# Mutating a minibinder against a RelE/ParE family toxin

The target is a type II toxin-antitoxin system RelE/ParE family toxin from Cyclobacterium.

Target sequence: MKLKTIWSLEAIYEFEAICEYWDKRNNSNLYSRKLFKLTQEVIKIIEKHPKLGVNSNSANIKMRLVENNYYLIYKICDEHIEILKFWDTRQNPKKRKFKKNER

Starting binder sequence: MSENEKLIIAVEKYAAEALAGDPRDPEDADVLIEAIETLQGLLPKVDDSSPTGKRLKDAVEDSIEHLQAQHRMMQYAQN

All structures and binding changes here are computed predictions, not measurements.

## Design 1

Q: With the starting binder as the working design, what verdict would you give A20→S plus M73→F?

A: Strongly unfavourable; predicted binding falls sharply. In binder helix 1, S20 keeps alanine's contact with target I6 and adds K4. In helix 3, F73 meets the same target residues as methionine: W7, I12, F15 and F36. Binder Y76, however, loses its hydrogen bond to target D23. The rigid ring may fit less well than flexible methionine, but neither mutation is tested alone.

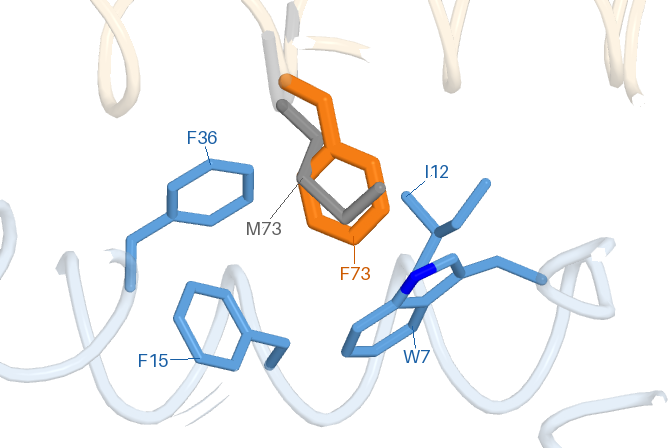
Binder M73→F beside target W7, I12, F15 and F36, with the old side chain gray, the new one orange and target residues blue. Dashes in these pictures mark polar contacts in a single prediction; the text follows the consensus of the predictions, so the two can differ.

## Design 2

Q: Does Q75→R in helix 3 compromise binding relative to the working design?

A: No, predicted binding roughly matches it. Glutamine has no steady target contact, and arginine only grazes target E20, forming no salt bridge despite their opposite charges. The mutation is not kept.

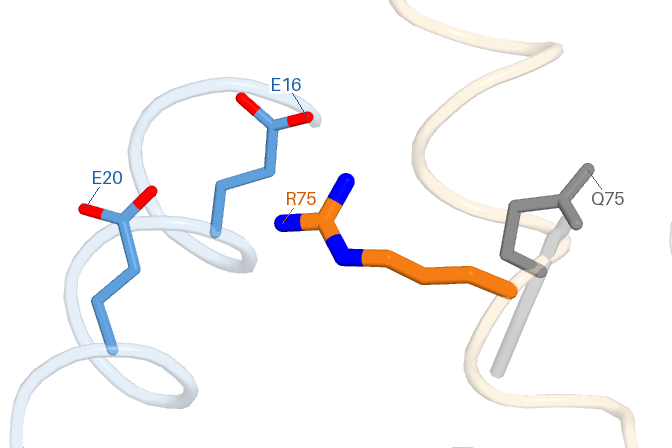
Binder Q75→R with target E16 and E20.

## Design 3

Q: Do H66→M and Y76→F, both in helix 3, make the association less stable?

A: Yes, it is predicted to be far less stable. Binder H66 normally hydrogen-bonds to the backbone of target W7 and rests against S8 and L9. Binder Y76 lies against target F15, C19, S32, R33 and F36 and hydrogen-bonds to D23. Both replacements remove polar groups, which may explain the drop, but the variant cannot be placed reliably, so its contacts are unknown.

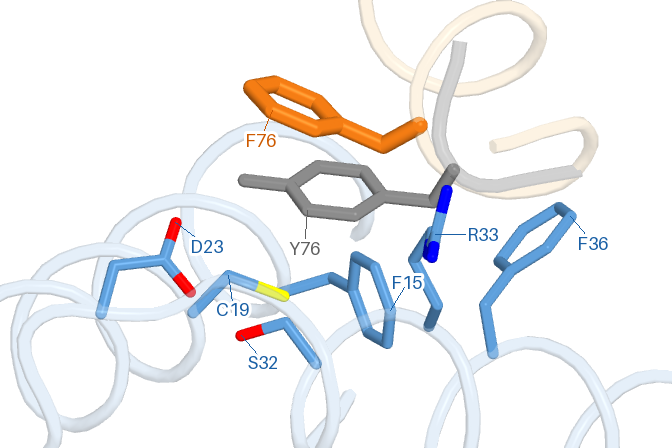
Binder Y76→F, laid onto the earlier design's pose, with target F15, C19, D23, S32, R33 and F36.

## Design 4

Q: What is the expected affinity change for A69→R in helix 3?

A: A large decrease. The alanine sits against target I12, and a long, charged arginine probably cannot fit that nonpolar contact. This remains an inference, since the variant's position on the target is uncertain.

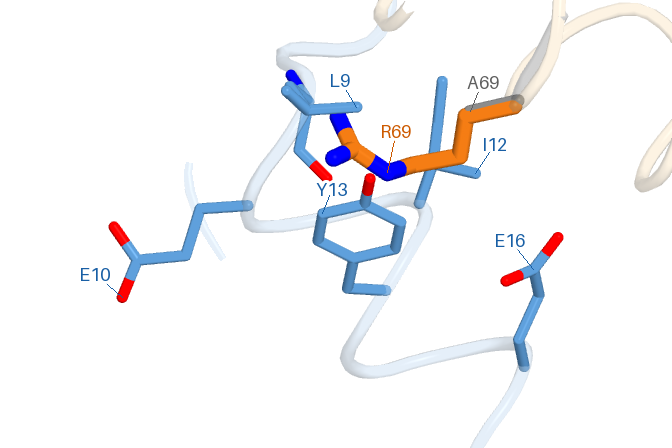
Binder A69→R, laid onto the earlier design's pose, with target L9, I12, Y13 and E16.

## Design 5

Q: What verdict would you give E17→D in helix 1?

A: Neutral; predicted binding is flat. Neither acidic side chain makes steady contact with the target. Binder R24 gains a hydrogen bond to the backbone of target K37, without evident benefit. E17 stays.

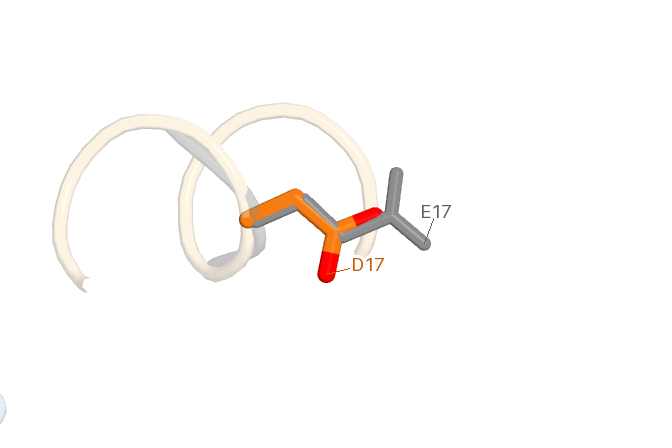
Binder E17→D, with no target residue close enough to draw.

## Design 6

Q: Does the loop mutation P23→S compromise binding?

A: No, it is predicted to match the working design. Proline leans on target F36 and Q40, whereas serine hydrogen-bonds to Q40. The polar contact may offset the lost packing. P23 stays.

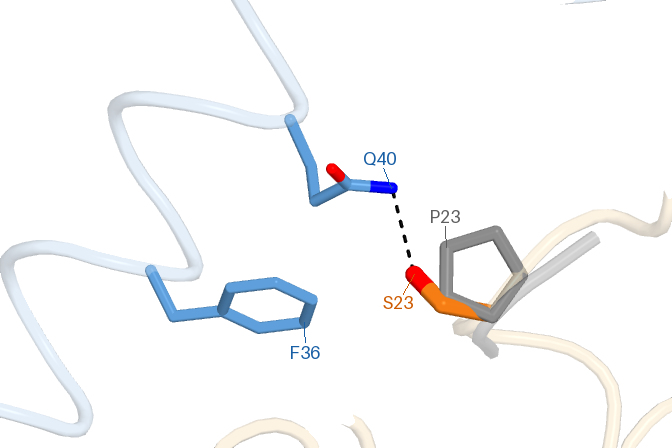
Binder P23→S with target F36 and Q40.

## Design 7

Q: Do E65→N and A69→G in helix 3 destabilize the association?

A: Yes, predicted stability drops steeply. N65 keeps glutamate's hydrogen bond to target Y13 but loses its packing against L9, and G69 only brushes target I12. The binder shifts, giving up its A20 packing against target I6 and its P23 packing against F36 and Q40.

New polar links appear: binder A20's backbone to target K4, binder Q70 to the backbone of target T5, and a salt bridge from binder R24 to target E47. They apparently cannot replace the packing. Glycine also tends to weaken helices, though either mutation could be responsible.

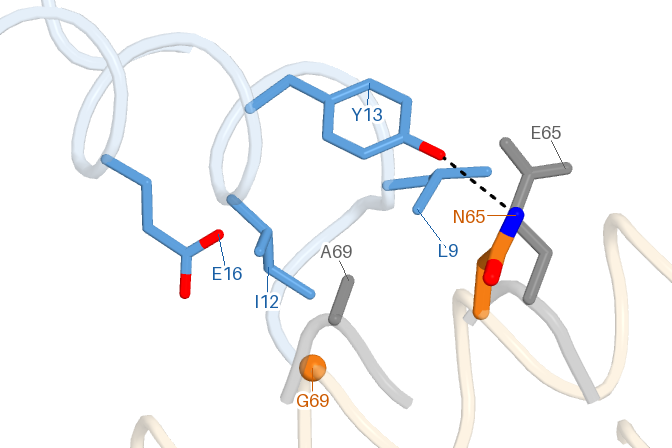
Binder E65→N and A69→G with target L9, I12, Y13 and E16.

## Design 8

Q: What is the expected affinity change for P23→M in the loop?

A: An increase. Proline contacts target F36 and Q40, while methionine contacts F36 and W7. Its longer, flexible, nonpolar side chain plausibly suits these two aromatic rings. This becomes the working design.

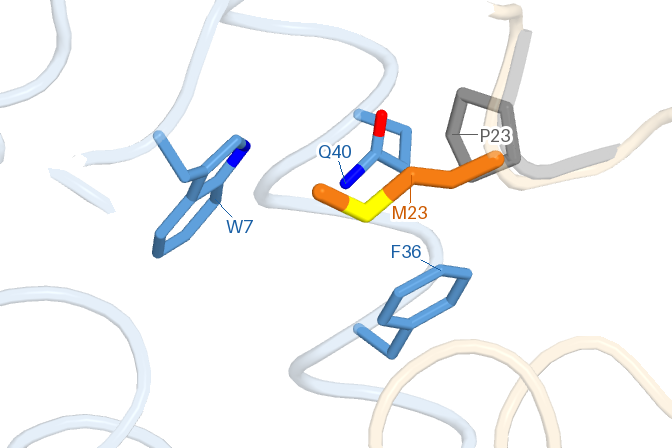
Binder P23→M with target W7, F36 and Q40.

## Design 9

Q: What verdict would you give Y76→F alone in helix 3?

A: Strongly unfavourable; predicted binding goes far down. The ring still lies against target C19, S32, R33 and F36, but without the hydroxyl it cannot hydrogen-bond to D23. Binder M23 gains contact with target Q40, and binder N79's backbone bonds to target R33, yet these do not compensate. The hydroxyl looks essential, and its removal could be enough to explain design 3.

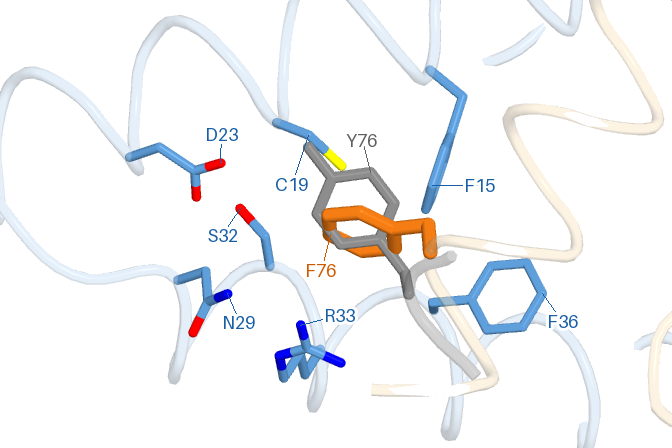
Binder Y76→F with target C19, D23, S32, R33 and F36.

## Design 10

Q: Does E65→Y in helix 3 compromise binding?

A: Yes, severely, in the prediction. Glutamate packs against target L9 and hydrogen-bonds to Y13. Tyrosine loses that bond and only skims L9, suggesting that a bulky ring cannot reproduce glutamate's fit.

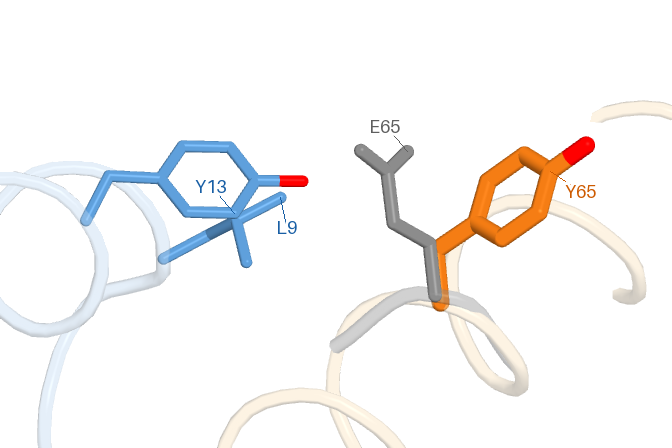
Binder E65→Y with target L9 and Y13.

## Design 11

Q: Do A16→L and L19→V in helix 1 make the association less stable?

A: Yes, the modelled association is much weaker. Position 16 loses its light touch on target I6. Position 19 goes from grazing target T5 and I6 to packing against I6, and binder H66 loses a hydrogen bond to the backbone of target L9. Valine is less suited to helices than leucine, but these small contact changes do not clearly explain the drop or single out either mutation.

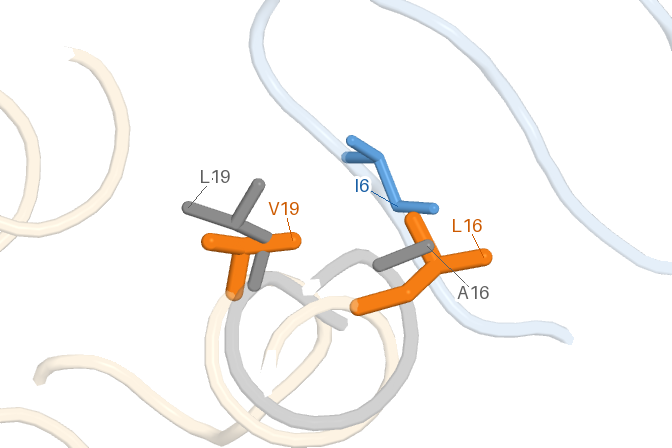
Binder A16→L and L19→V with target I6.

## Design 12

Q: What is the expected affinity change for A16→F in helix 1 plus R24→L in the loop?

A: An increase. Where alanine only brushes target I6, F16 packs against I6 and H80. Binder R24 contacts target Q40 but puts a positive charge near target K44. Leucine removes that likely repulsion and packs against both F36 and Q40, while binder M23 also gains contact with Q40. Either mutation could contribute, and both enter the working design.

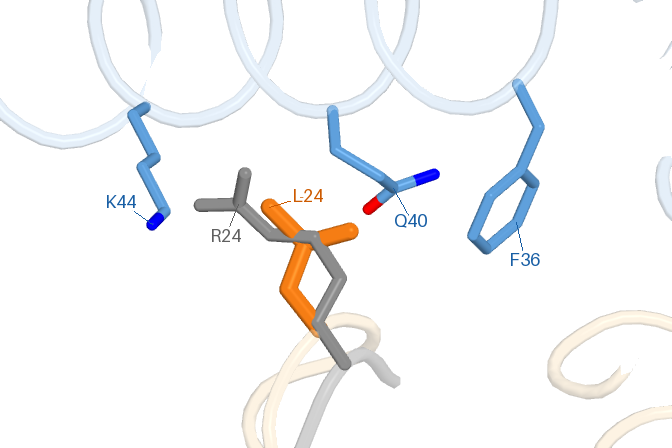
Binder R24→L with target F36, Q40 and K44.

## Design 13

Q: What verdict would you give Y14→F in helix 1?

A: Neutral; computed binding hardly moves. Neither ring has a steady target contact, so this hydroxyl, unlike that of binder Y76, has no bond to the target to lose. Y14 stays.

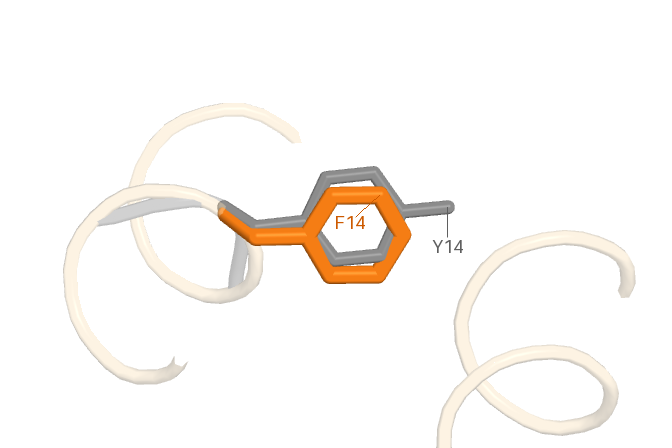
Binder Y14→F, with no target residue near enough to show.

## Design 14

Q: Do D22→S in the loop and A69→P in helix 3 compromise binding?

A: Yes, predicted binding is far weaker. Position 22 has no steady target contact before or after. P69 meets target L9 and Y13 in place of I12, and binder E65 loses both its L9 packing and its Y13 hydrogen bond. Proline disrupts helices and is the likelier cause, although it is not tested alone.

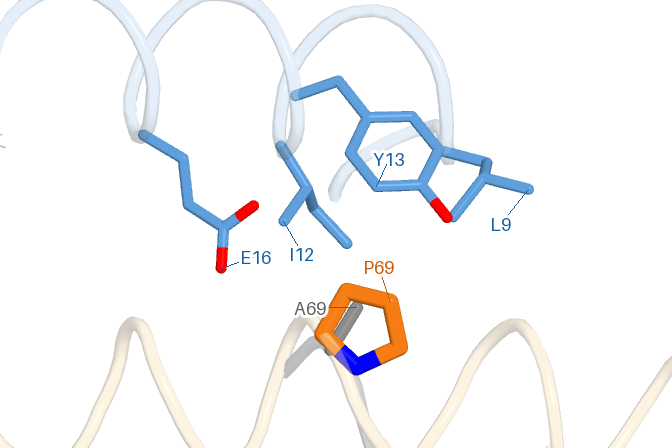
Binder A69→P with target L9, I12, Y13 and E16.

## Design 15

Q: Does reverting the loop with M23→P make the association less stable?

A: No, predicted stability is about the same. Both residues now pack against target F36 and Q40. Methionine's earlier advantage may fade once binder L24 also covers this patch. M23 stays.

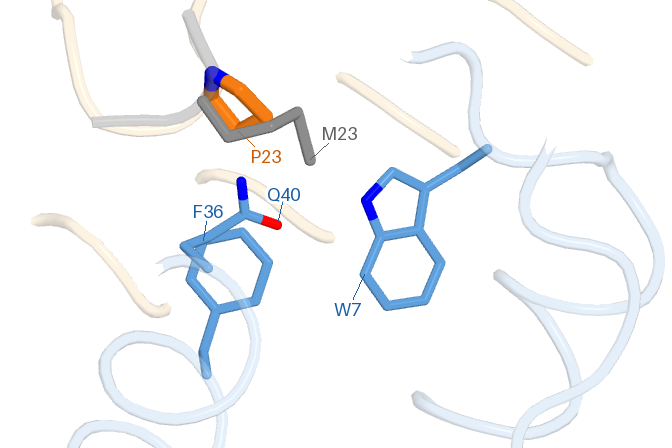
Binder M23→P with target W7, F36 and Q40.

## Design 16

Q: What is the expected affinity change for F16→M in helix 1?

A: None to speak of. Methionine keeps the contact with target I6 but loses H80, which suggests that reaching H80 adds little. F16 stays.

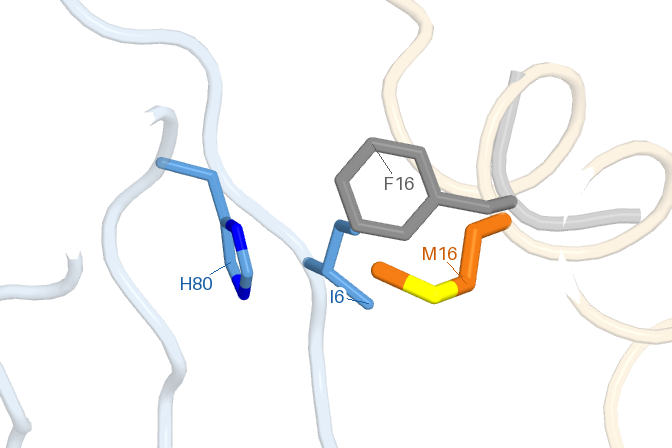
Binder F16→M with target I6 and H80.

## Design 17

Q: What verdict would you give the reversion F16→A in helix 1?

A: Neutral; predicted binding holds level. Alanine loses target H80 and only grazes I6. Because this variant retains L24, it points to R24→L as the main source of the gain in design 12. The working design is unchanged.

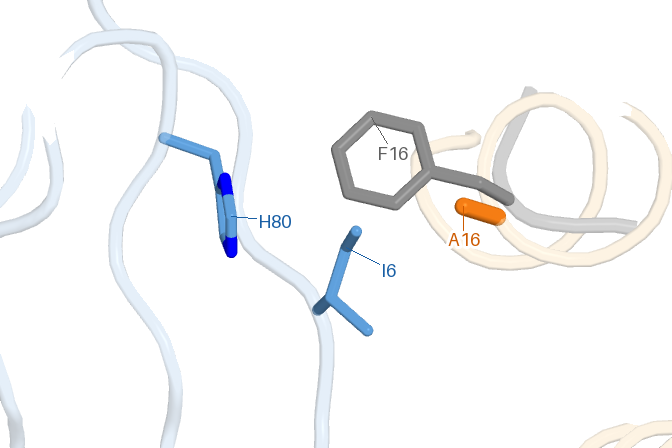
Binder F16→A with target I6 and H80.

## The final design

The best design overall is design 12, carrying A16→F, P23→M and R24→L. It is predicted to bind far better than the starting binder, with a confidently modelled interface.

Final binder sequence: MSENEKLIIAVEKYAFEALAGDMLDPEDADVLIEAIETLQGLLPKVDDSSPTGKRLKDAVEDSIEHLQAQHRMMQYAQN

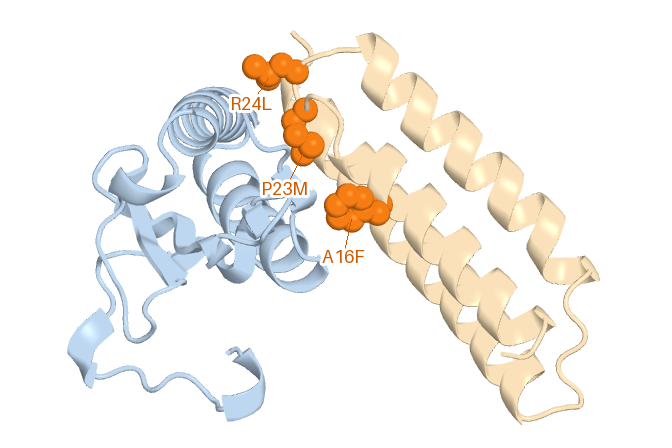
The final complex, with the target pale blue, the binder pale orange and side chains that differ from the start as orange spheres.

## What this target wants from a binder

The predictions favor keeping binder helix 3 as the core of the interface. The clearest case is tyrosine at 76, whose hydroxyl bonds to target D23. They also favor glutamate at 65 against target L9 and Y13, and small, helix-friendly alanine at 69 against target I12.

Binder H66, bonded to the backbone of target W7, and M73, among target W7, I12, F15 and F36, look worth keeping, though each is changed only in a pair. Binder R72's salt bridge to target E16, A77's packing against F36 and Q78's backbone bond to R33 persist but are untested.

In the loop, the predictions favor nonpolar side chains over target F36 and Q40: leucine at 24, with methionine or proline beside it at 23. Binder position 16 accepts alanine, methionine or phenylalanine, and the mutations tried at 14, 17 and 75 change little.

They disfavor removing the Y76 hydroxyl, placing tyrosine at 65 or arginine at 69 and, probably, leaving a positive charge near target K44. Glycine or proline at 69 and the A16→L, L19→V pair also look best avoided, on evidence from double mutations only.